# An antibody Fv against the LytTR domain of Vibrio vulnificus VV1_0503

Target, the HTH LytTR-type domain of the uncharacterized response regulator VV1_0503: IPCIGHNRIVIMATESVECAYSDISGVHVRSASQTASTQLTLKVLEEKTSLVRCHRQYLISIKAISEIKLLENGLAEIITKTGFEVPVSRRYLKLLKEMLGL

Starting Fv: VH: EVQLVQSGAEVKKPGSSVKVSCKASGYTFDDDIYSWVRQAPGQGLEWMGEIAPDIDYTYYAQKFQGRVTITADESTSTAYMELSSLRSEDTAVYYCARGSLASNVLDYWGQGTLVTVSS VL: NFMLTQPHSVSESPGKTVTISCTRSSGSISSPNLQWYQQRPGSAPTTVIYRGSNRPSGVPDRFSGSIDSSSNSASLTISGLKTEDEADYYCQSYDLYEEIRVFGGGTKLTVL

The two are predicted to dock like this:
């Protein structure tokens, strides 16, 4: 995954990525060691990688999930192996549980 | 500069449906959201729902679930809102507003479309 | 699932300062997901504050926004009031987890 860091271009191995997400500053790709920006959209990342959508703004690597916290009113939150918090939409929670064999 | 141009005013009978269009022109963002907000005469803003066409994501406010359908045509940069089983209390100005998935801020608003429901 | 409560109306003299409150009924109010819109009669809303405290280009710096976590509320402050500020003001929040968008009831600002 080609990424742009501060004054550099960083190539991130797809298998090292924990999650990807979008915010006002663009699309970000997070590994255990770093976070970098990319010109790729979340849609392209979803299509071209093994990352799975869990929220309209977030993709997750199944292998990077440490826990899924069940919140009130059927909401959920992923905690990655490095402690990063990722929201889970109700519409994606069922699919995510199925992918995990739950 | 982004502009949102909505279809013209409509007069409808109770029980019928209305479909309002919202065409975006000018600079566009990746991962667009088109949101629909209505305002009855003398009343506040009421969110109806929104669509993120790039990911086929549509969400409806609970009050309108079952009566509203929000769609988009990416090739023409146009969003649509259809409201069925119209009642007199559906008389309102219907706004489209646009933002991005990244910020969830509604940056641009259309001019509004008056829909009048009367017998 | 939550409500945003605003005073129905406020009034103040030109040159003075007014503060409009926006209180969230349940769940925590947060800066990244809070906006303020201005609506003049007969016009579509326009953004005056986004993400709690940021001004879009073209909005005067006499408009400011803040969050008070202890009261679970946001405030829009307009200093140096001008007659052109007379409008309806709406706070709005997007809840990242519930994926809903909620508008406050609106506040009519009268500049006497």
């Amino acid at each position: 995954i080609p990424c742009i860091g501060h004054n550099r271009i960083v190539i991130m191995a797809t298998e090292s990525v924990e999650c990807a997400y979008s915010d006002i500053s663009g699309v970000h790709v997070r590994s255990a060691s770093q976070t970098a920006s990319t010109q790729l959209t979340l849609k392209v990342l979803e299509e071209k990688t093994s990352l799975v959508r869990c929220h309209r703004q977030y993709l997750i690597s199944i292998k990077a999930i440490s826990e899924i916290k069940l919140l009130e009113n059927g909401l959920a939150e992923i905690i990655t192996k490095t402690g990063f918090e990722v929201p889970v939409s109700r519409r994606y929670l069922k699919l995510l549980k199925e992918m995990l064999g739950l | 500069e982004v502009q949102l141009v909505q279809s013209g005013a409509e007069v409808k009978k109770p029980g019928s449906s209305v479909k309002v269009s919202c065409k975006a022109s000018g600079y566009t963002f990746d991962d667009d959201i088109y949101s629909w907000v209505r305002q009855a005469p003398g009343q506040g803003l009421e969110w109806m729902g929104e669509i993120a066409p790039d990911i086929d994501y549509t969400y409806y406010a609970q009050k309108f679930q079952g009566r509203v359908t929000i769609t988009a045509d990416e090739s023409t940069s146009t969003a649509y809102m259809e409201l069925s089983s119209l009642r007199s209390e559906d008389t309102a100005v219907y706004y489209c507003a646009r933002g991005s998935l990244a910020s969830n801020v509604l940056d641009y608003w259309g001019q509004g479309t008056l829909v009048t429901v009367s017998s | 699932n939550f409500m945003l409560t605003q005073p129905h109306s406020v009034s103040e003299s030109p040159g003075k300062t007014v503060t409009i409150s926006c209180t969230r009924s349940s769940g925590s109010i947060s800066s990244p997901n809070l906006q303020w819109y201005q609506q003049r009669p007969g016009s579509a809303p326009t953004t005056v504050i986004y993400r709690g405290s940021n001004r879009p280009s073209g909005v005067p710096d006499r408009f400011s926004g803040s969050i008070d976590s202890s009261s679970n509320s946001a405030s829009l402050t307009i200093s140096g009031l001008k007659t052109e500020d007379e409008a309806d003001y709406y706070c709005q929040s997007y809840d990242l987890y519930e994926e809903i968008r909620v508008f406050g009831g609106g506040t009519k600002l009268t500049v006497l």

The site was largely basic. At its centre, the target's loop residue R56 lay among CDR-H2, CDR-H3 and CDR-L3. CDR-H2 also reached K43, R53 and R91, while CDR-H3 met D23, I24 and Q57. CDR-L3 ran past H55 and the nonpolar patch of L71, L75 and P87 to S89 and R90.

All structures and binding effects described here were computed, and none was measured. Antibody residues carry the prefix H: or L: for the heavy or light chain, and target residues have no prefix. Numbering is sequential along each chain.

## CDR-H2 and CDR-L3 at the target's arginines

The first mutant replaced E with Y at position H:50, where the glutamate had formed a salt bridge with R56. Predicted binding was greatly reduced, and the Fv could not be placed reliably on the target. A bulky, neutral ring was probably a poor substitute for a carboxylate facing this arginine.

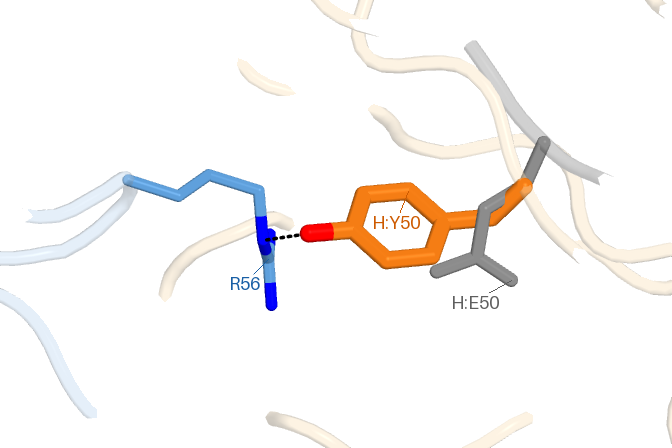
E to Y at position H:50, with the old side chain in gray, the new one in orange and target R56 in blue. Here and below, any dashes link polar atoms that lie close in one sampled model; the discussion ignores those that don't recur across predictions.

L:E98 lay against L75 and paired with the charge of R90. With E to W at position L:98, predicted binding was essentially unchanged, and the starting design remained the current lead. The tryptophan rested on N73, L75 and R90, so its broad surface may have made up for the lost salt bridge.

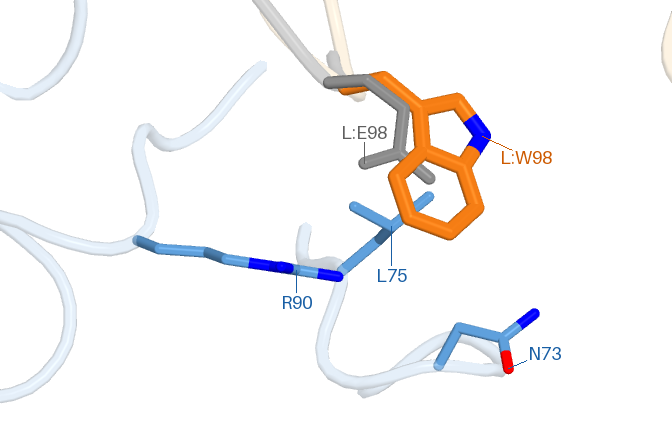
E to W at position L:98, with target N73, L75 and R90.

The next mutant combined T to Y at position H:58, L to H at H:101, L to Y at L:96 and Y to V at L:97. H:T58 had only grazed R91, whereas H:L101 had contacted R56 and Q57, L:L96 had covered H55 and P87, and L:Y97 had met L71, E77 and P87. Computed binding went down. No dependable model of the complex emerged, and the loss could not be assigned to any one replacement.

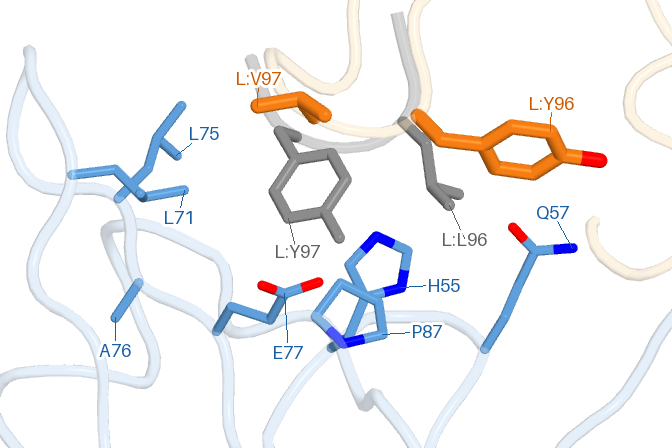
Y to V at position L:97 and L to Y at L:96, with target H55, Q57, L71, L75, A76, E77 and P87.

I to T at position H:55 shortened a side chain that had leaned on R53 and R56. Predicted binding stayed about level, and the replacement was not kept. The threonine scarcely reached R53, but H:Y59 settled against R56 and H:Y57 shifted to Y92, suggesting that neighbours could compensate.

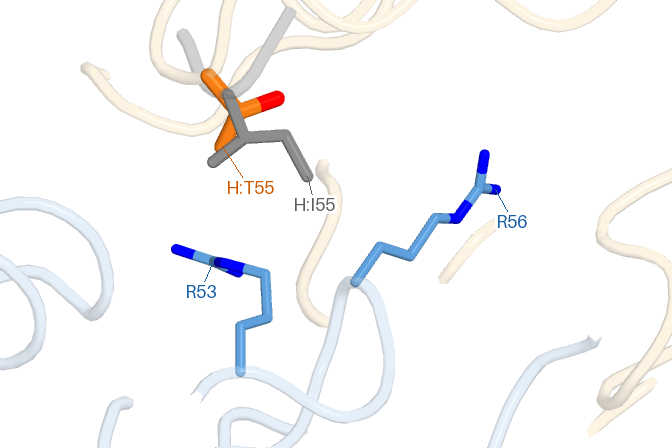
I to T at position H:55, with target R53 and R56.

L to N at position H:101 came together with E to N at L:99. The leucine had lain against R56 with a backbone hydrogen bond to Q57, and the glutamate had hydrogen-bonded to S89. This mutant was a far poorer predicted binder, with no trustworthy bound arrangement. Losing nonpolar cover for R56, losing an acid near a basic surface, or both could have been responsible.

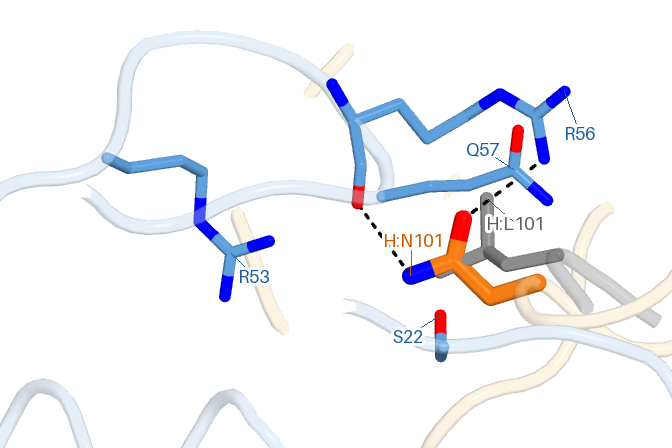
L to N at position H:101, with target S22, R53, R56 and Q57.

H:D54 held K43 through a salt bridge and a backbone hydrogen bond. D to Q at position H:54 left computed binding much as it was, and the current lead stood. The glutamine hardly touched the lysine, which implied that this peripheral charge pair contributed little.

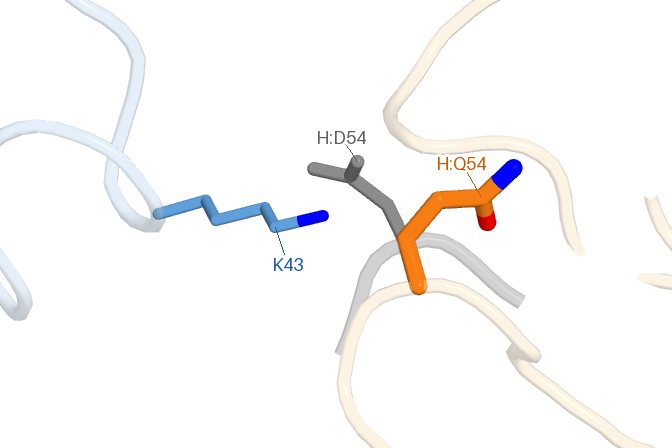
D to Q at position H:54, with target K43.

## CDR-H3 and its neighbours around I24 and Q57

A to R at position H:102 was paired with Y to F at L:94. The alanine had touched D23 and made backbone hydrogen bonds with I24 and Q57, while the tyrosine had both rested on R56 and hydrogen-bonded to it. Predicted binding was greatly improved, and this mutant became the current lead.

H:R102 kept the backbone bonds, and L:F94 stayed against R56 without the hydroxyl. CDR-L3 also gained hydrogen bonds from L:Y97 to the backbone of R90 and from L:E99 to that of R56. Better seating of this loop may have helped, although the arginine showed no new side-chain contact and neither replacement was made alone.

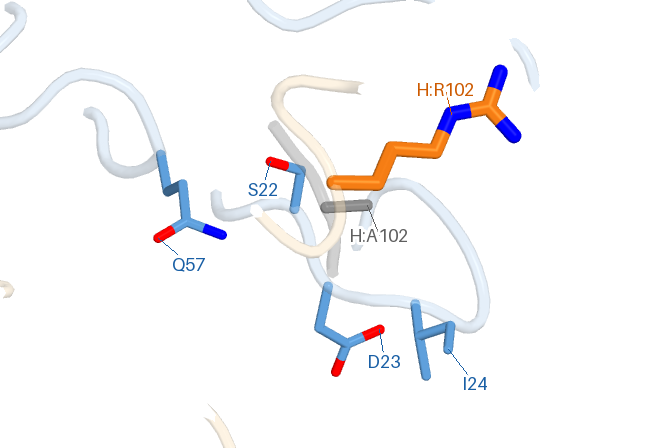
A to R at position H:102, with target S22, D23, I24 and Q57.

In that background, N to E at position H:104 replaced an amide that had hydrogen-bonded to R56 and Q57. Computed binding fell. The glutamate did form a salt bridge with R56, but both it and H:R102 lacked the former bonds to Q57. An extra charge pair apparently did not repay the disturbance to this network.

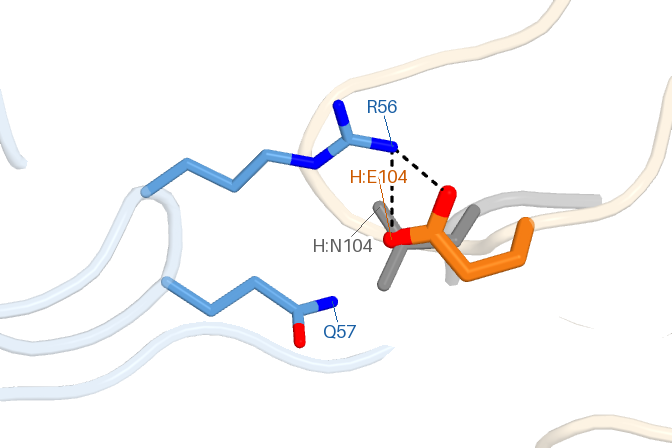
N to E at position H:104, with target R56 and Q57.

Another mutant carried Y to L at position H:57, R to A at H:102, S to D at H:103 and E to N at L:98. The outgoing residues had touched, respectively, R91, the pair I24 and Q57, I24, and R90. The result was a much poorer predicted binder. H:L57 met R91 and Y92, and H:D103 stayed on I24, but H:A102 lacked the backbone bond to I24 and L:N98 offered R90 only a hydrogen bond. Undoing H:R102 may have mattered, though the other replacements confounded that reading.

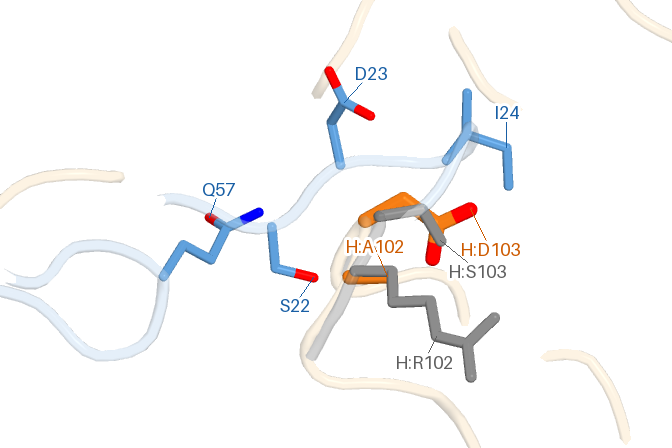
R to A at position H:102 and S to D at H:103, with target S22, D23, I24 and Q57.

I to Q at position H:33, in CDR-H1, accompanied L to E at H:101, R to I at H:102 and S to Y at H:103. H:I33 had merely brushed R56, while the CDR-H3 stretch had made backbone bonds to S22, I24 and Q57 and lain against R56 and I24. Predicted binding dropped sharply. The complex was too uncertain to read, but rewriting consecutive residues plausibly disrupted the loop's backbone fit.

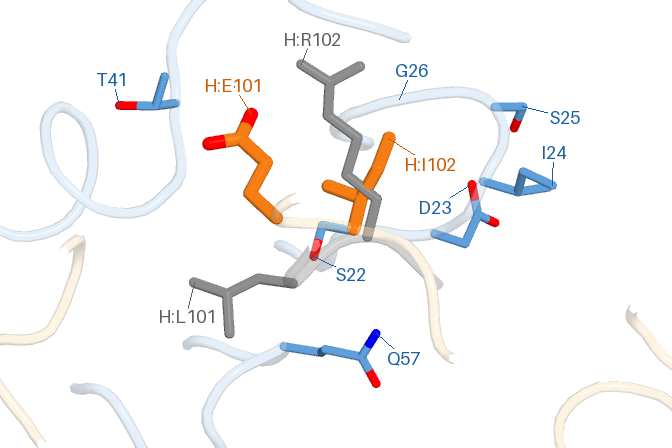
R to I at position H:102 and L to E at H:101, with target S22, D23, I24, S25, G26, T41 and Q57.

N to L at position H:104 was tested with Y to W at L:97. The asparagine had bonded to R56 and Q57; the tyrosine had covered L71, L75 and P87 while bonding to E77 and the R90 backbone. Computed binding went down steeply. The tryptophan preserved most of those contacts, exchanging the E77 bond for one to the A76 backbone. The leucine barely reached Q57, and the backbone bonds from H:L101 to Q57 and H:R102 to I24 disappeared. This pointed toward H:104, without clearing the tryptophan.

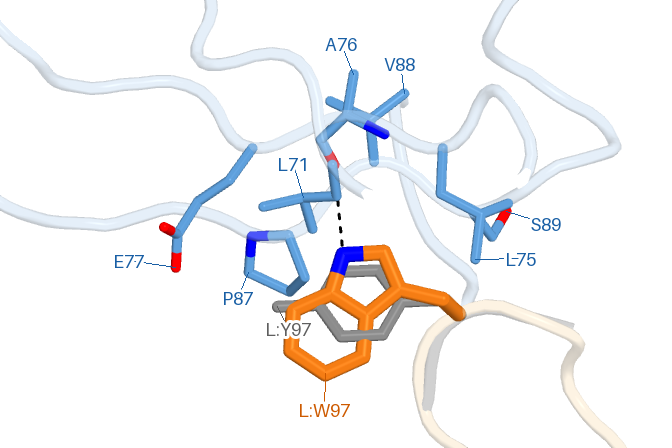
Y to W at position L:97, with target L71, L75, A76, E77, P87, V88 and S89.

## The surfaces facing R56 and R91

H:Y59 rested on R56 in the current lead. After Y to Q at position H:59, predicted binding was slightly improved, and the replacement was carried forward. The glutamine made only a glancing contact with R91, while H:Y57 moved onto R56. These contacts did not clearly explain the small gain.

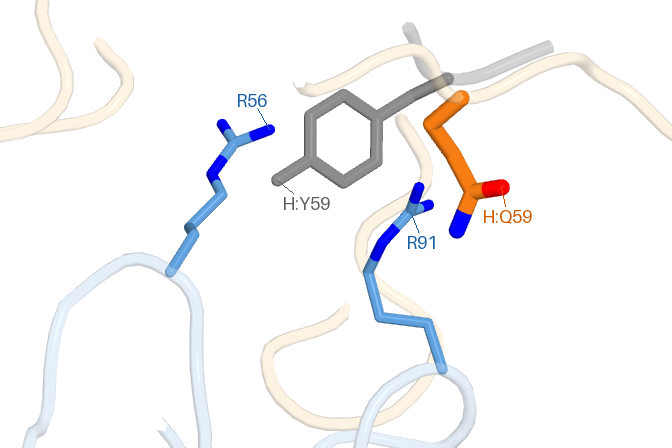
Y to Q at position H:59, with target R56 and R91.

The following mutant combined A to I at position H:52, Q back to Y at H:59, S to N at H:100 and L to I at H:101. H:A52 and H:S100 had made no persistent target contact, H:Q59 had skimmed R91, and H:L101 had engaged R56 and Q57. It was a better predicted binder and took over as the current lead.

H:I52 now reached R56, H:Y59 lay against R56 and R91, and L:E99 gained a salt bridge to R56. H:I101 kept the leucine's contacts, and H:N100 still had no steady partner. Closer enclosure of R56 was a plausible cause, but the individual contributions were not separated here.

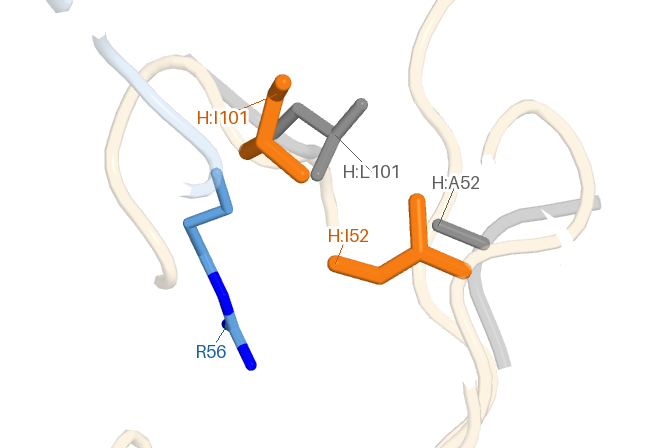
L to I at position H:101 and A to I at H:52, with target R56.

E to D at position H:50 kept the charge that paired with R56 while shortening the side chain by a methylene. Predicted binding was greatly reduced. The salt bridge survived, but H:Y59 left R56, L:Y97 lost its L75 contact and R90 backbone bond, and CDR-H2 made new bonds to S89 and R91. The shorter acid probably reached R56 only by shifting the interface. Together with the tyrosine mutant, this suggested that both charge and length mattered.

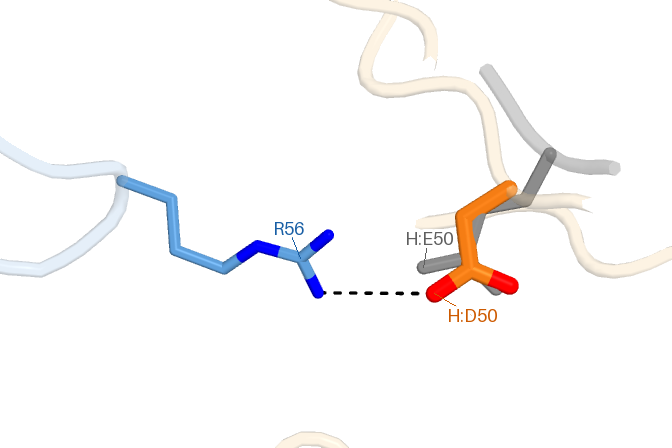
E to D at position H:50, with target R56.

I to V at position H:52 trimmed a side chain that sat against R56. Computed binding went down slightly. The valine only just reached the arginine, and both the L:E99 salt bridge to R56 and the H:R102 backbone bond to I24 were lost. The extra carbon of isoleucine thus seemed to make a modest contribution.

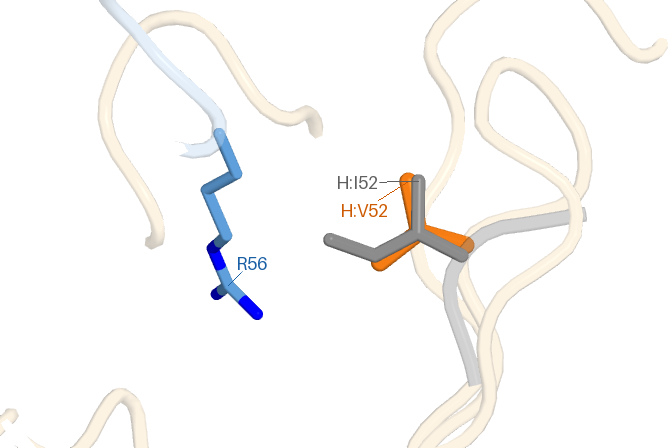
I to V at position H:52, with target R56.

R to Y at position L:51 was combined with E to L at L:99. The CDR-L2 arginine had leaned on I24, while the glutamate had engaged both the charge and backbone of R56 and hydrogen-bonded to S89. This was a far poorer predicted binder, whose placement on the target was unresolved. Leucine could not supply the carboxylate's polar interactions, a likely cost, although L:Y51 might also have contributed.

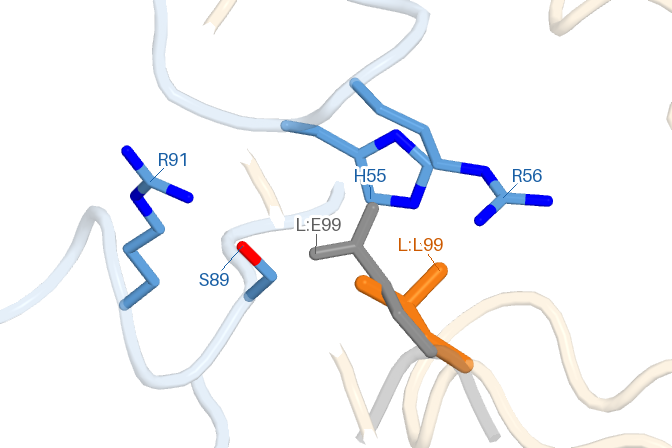
E to L at position L:99, with target H55, R56, S89 and R91.

Y to A at position H:57 removed the ring from a residue that lay against R91. Computed binding went up, and the mutant became the current lead. The alanine still touched R91, H:D56 gained a backbone hydrogen bond to it, and H:I101 added contact with Q57. The smaller side chain may have let CDR-H2 approach more closely. Leucine here had been tried only alongside other replacements, so it gave no independent test of size.

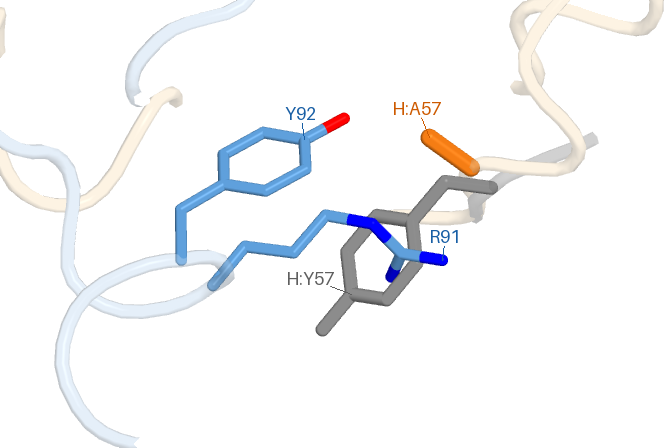
Y to A at position H:57, with target R91 and Y92.

## The whole interface

The H:A57 mutant was the best design overall, a far better predicted binder than the start, with a confidently modelled interface. It differed from the start in carrying H:I52, H:A57, H:N100, H:I101, H:R102 and L:F94.

Final Fv: VH: EVQLVQSGAEVKKPGSSVKVSCKASGYTFDDDIYSWVRQAPGQGLEWMGEIIPDIDATYYAQKFQGRVTITADESTSTAYMELSSLRSEDTAVYYCARGNIRSNVLDYWGQGTLVTVSS VL: NFMLTQPHSVSESPGKTVTISCTRSSGSISSPNLQWYQQRPGSAPTTVIYRGSNRPSGVPDRFSGSIDSSSNSASLTISGLKTEDEADYYCQSFDLYEEIRVFGGGTKLTVL

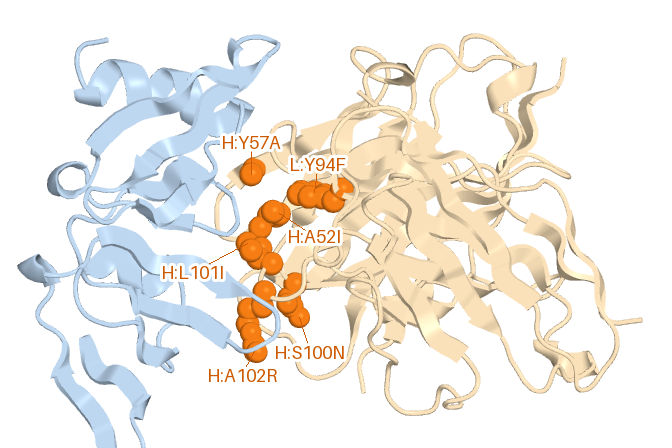
The final complex, with the target in pale blue, the binder in pale orange and side chains that differ from the start as orange spheres.

Above all, the predictions favored enclosing the target's R56 with well-placed acids and nonpolar walls. The clearest preference was for glutamate at H:50, with a milder one for isoleucine over valine at H:52. H:Y59, H:I101, L:F94 and the acid L:E99 completed the enclosure, although H:59 also accepted glutamine and the others were varied only in combinations.

Around that centre, the predictions favored a short, neutral amide at H:104, a CDR-H3 backbone bonded to I24 and Q57, and H:R102 together with L:F94. A small residue at H:57 suited the approach to R91, while L:L96 and L:Y97 covered H55 and the nonpolar patch. The edge positions H:54, H:55 and L:98 each tolerated the single replacement tried there.

The changes to avoid, by these predictions, were shortening or removing the acid at H:50 and adding one at H:104. Combinations that put a polar residue at H:101, made H:104 nonpolar or removed the acid at L:99 also reduced computed binding. Basic as this site was, negative charge appeared to help only where it fitted without disturbing the neighbouring backbone hydrogen bonds.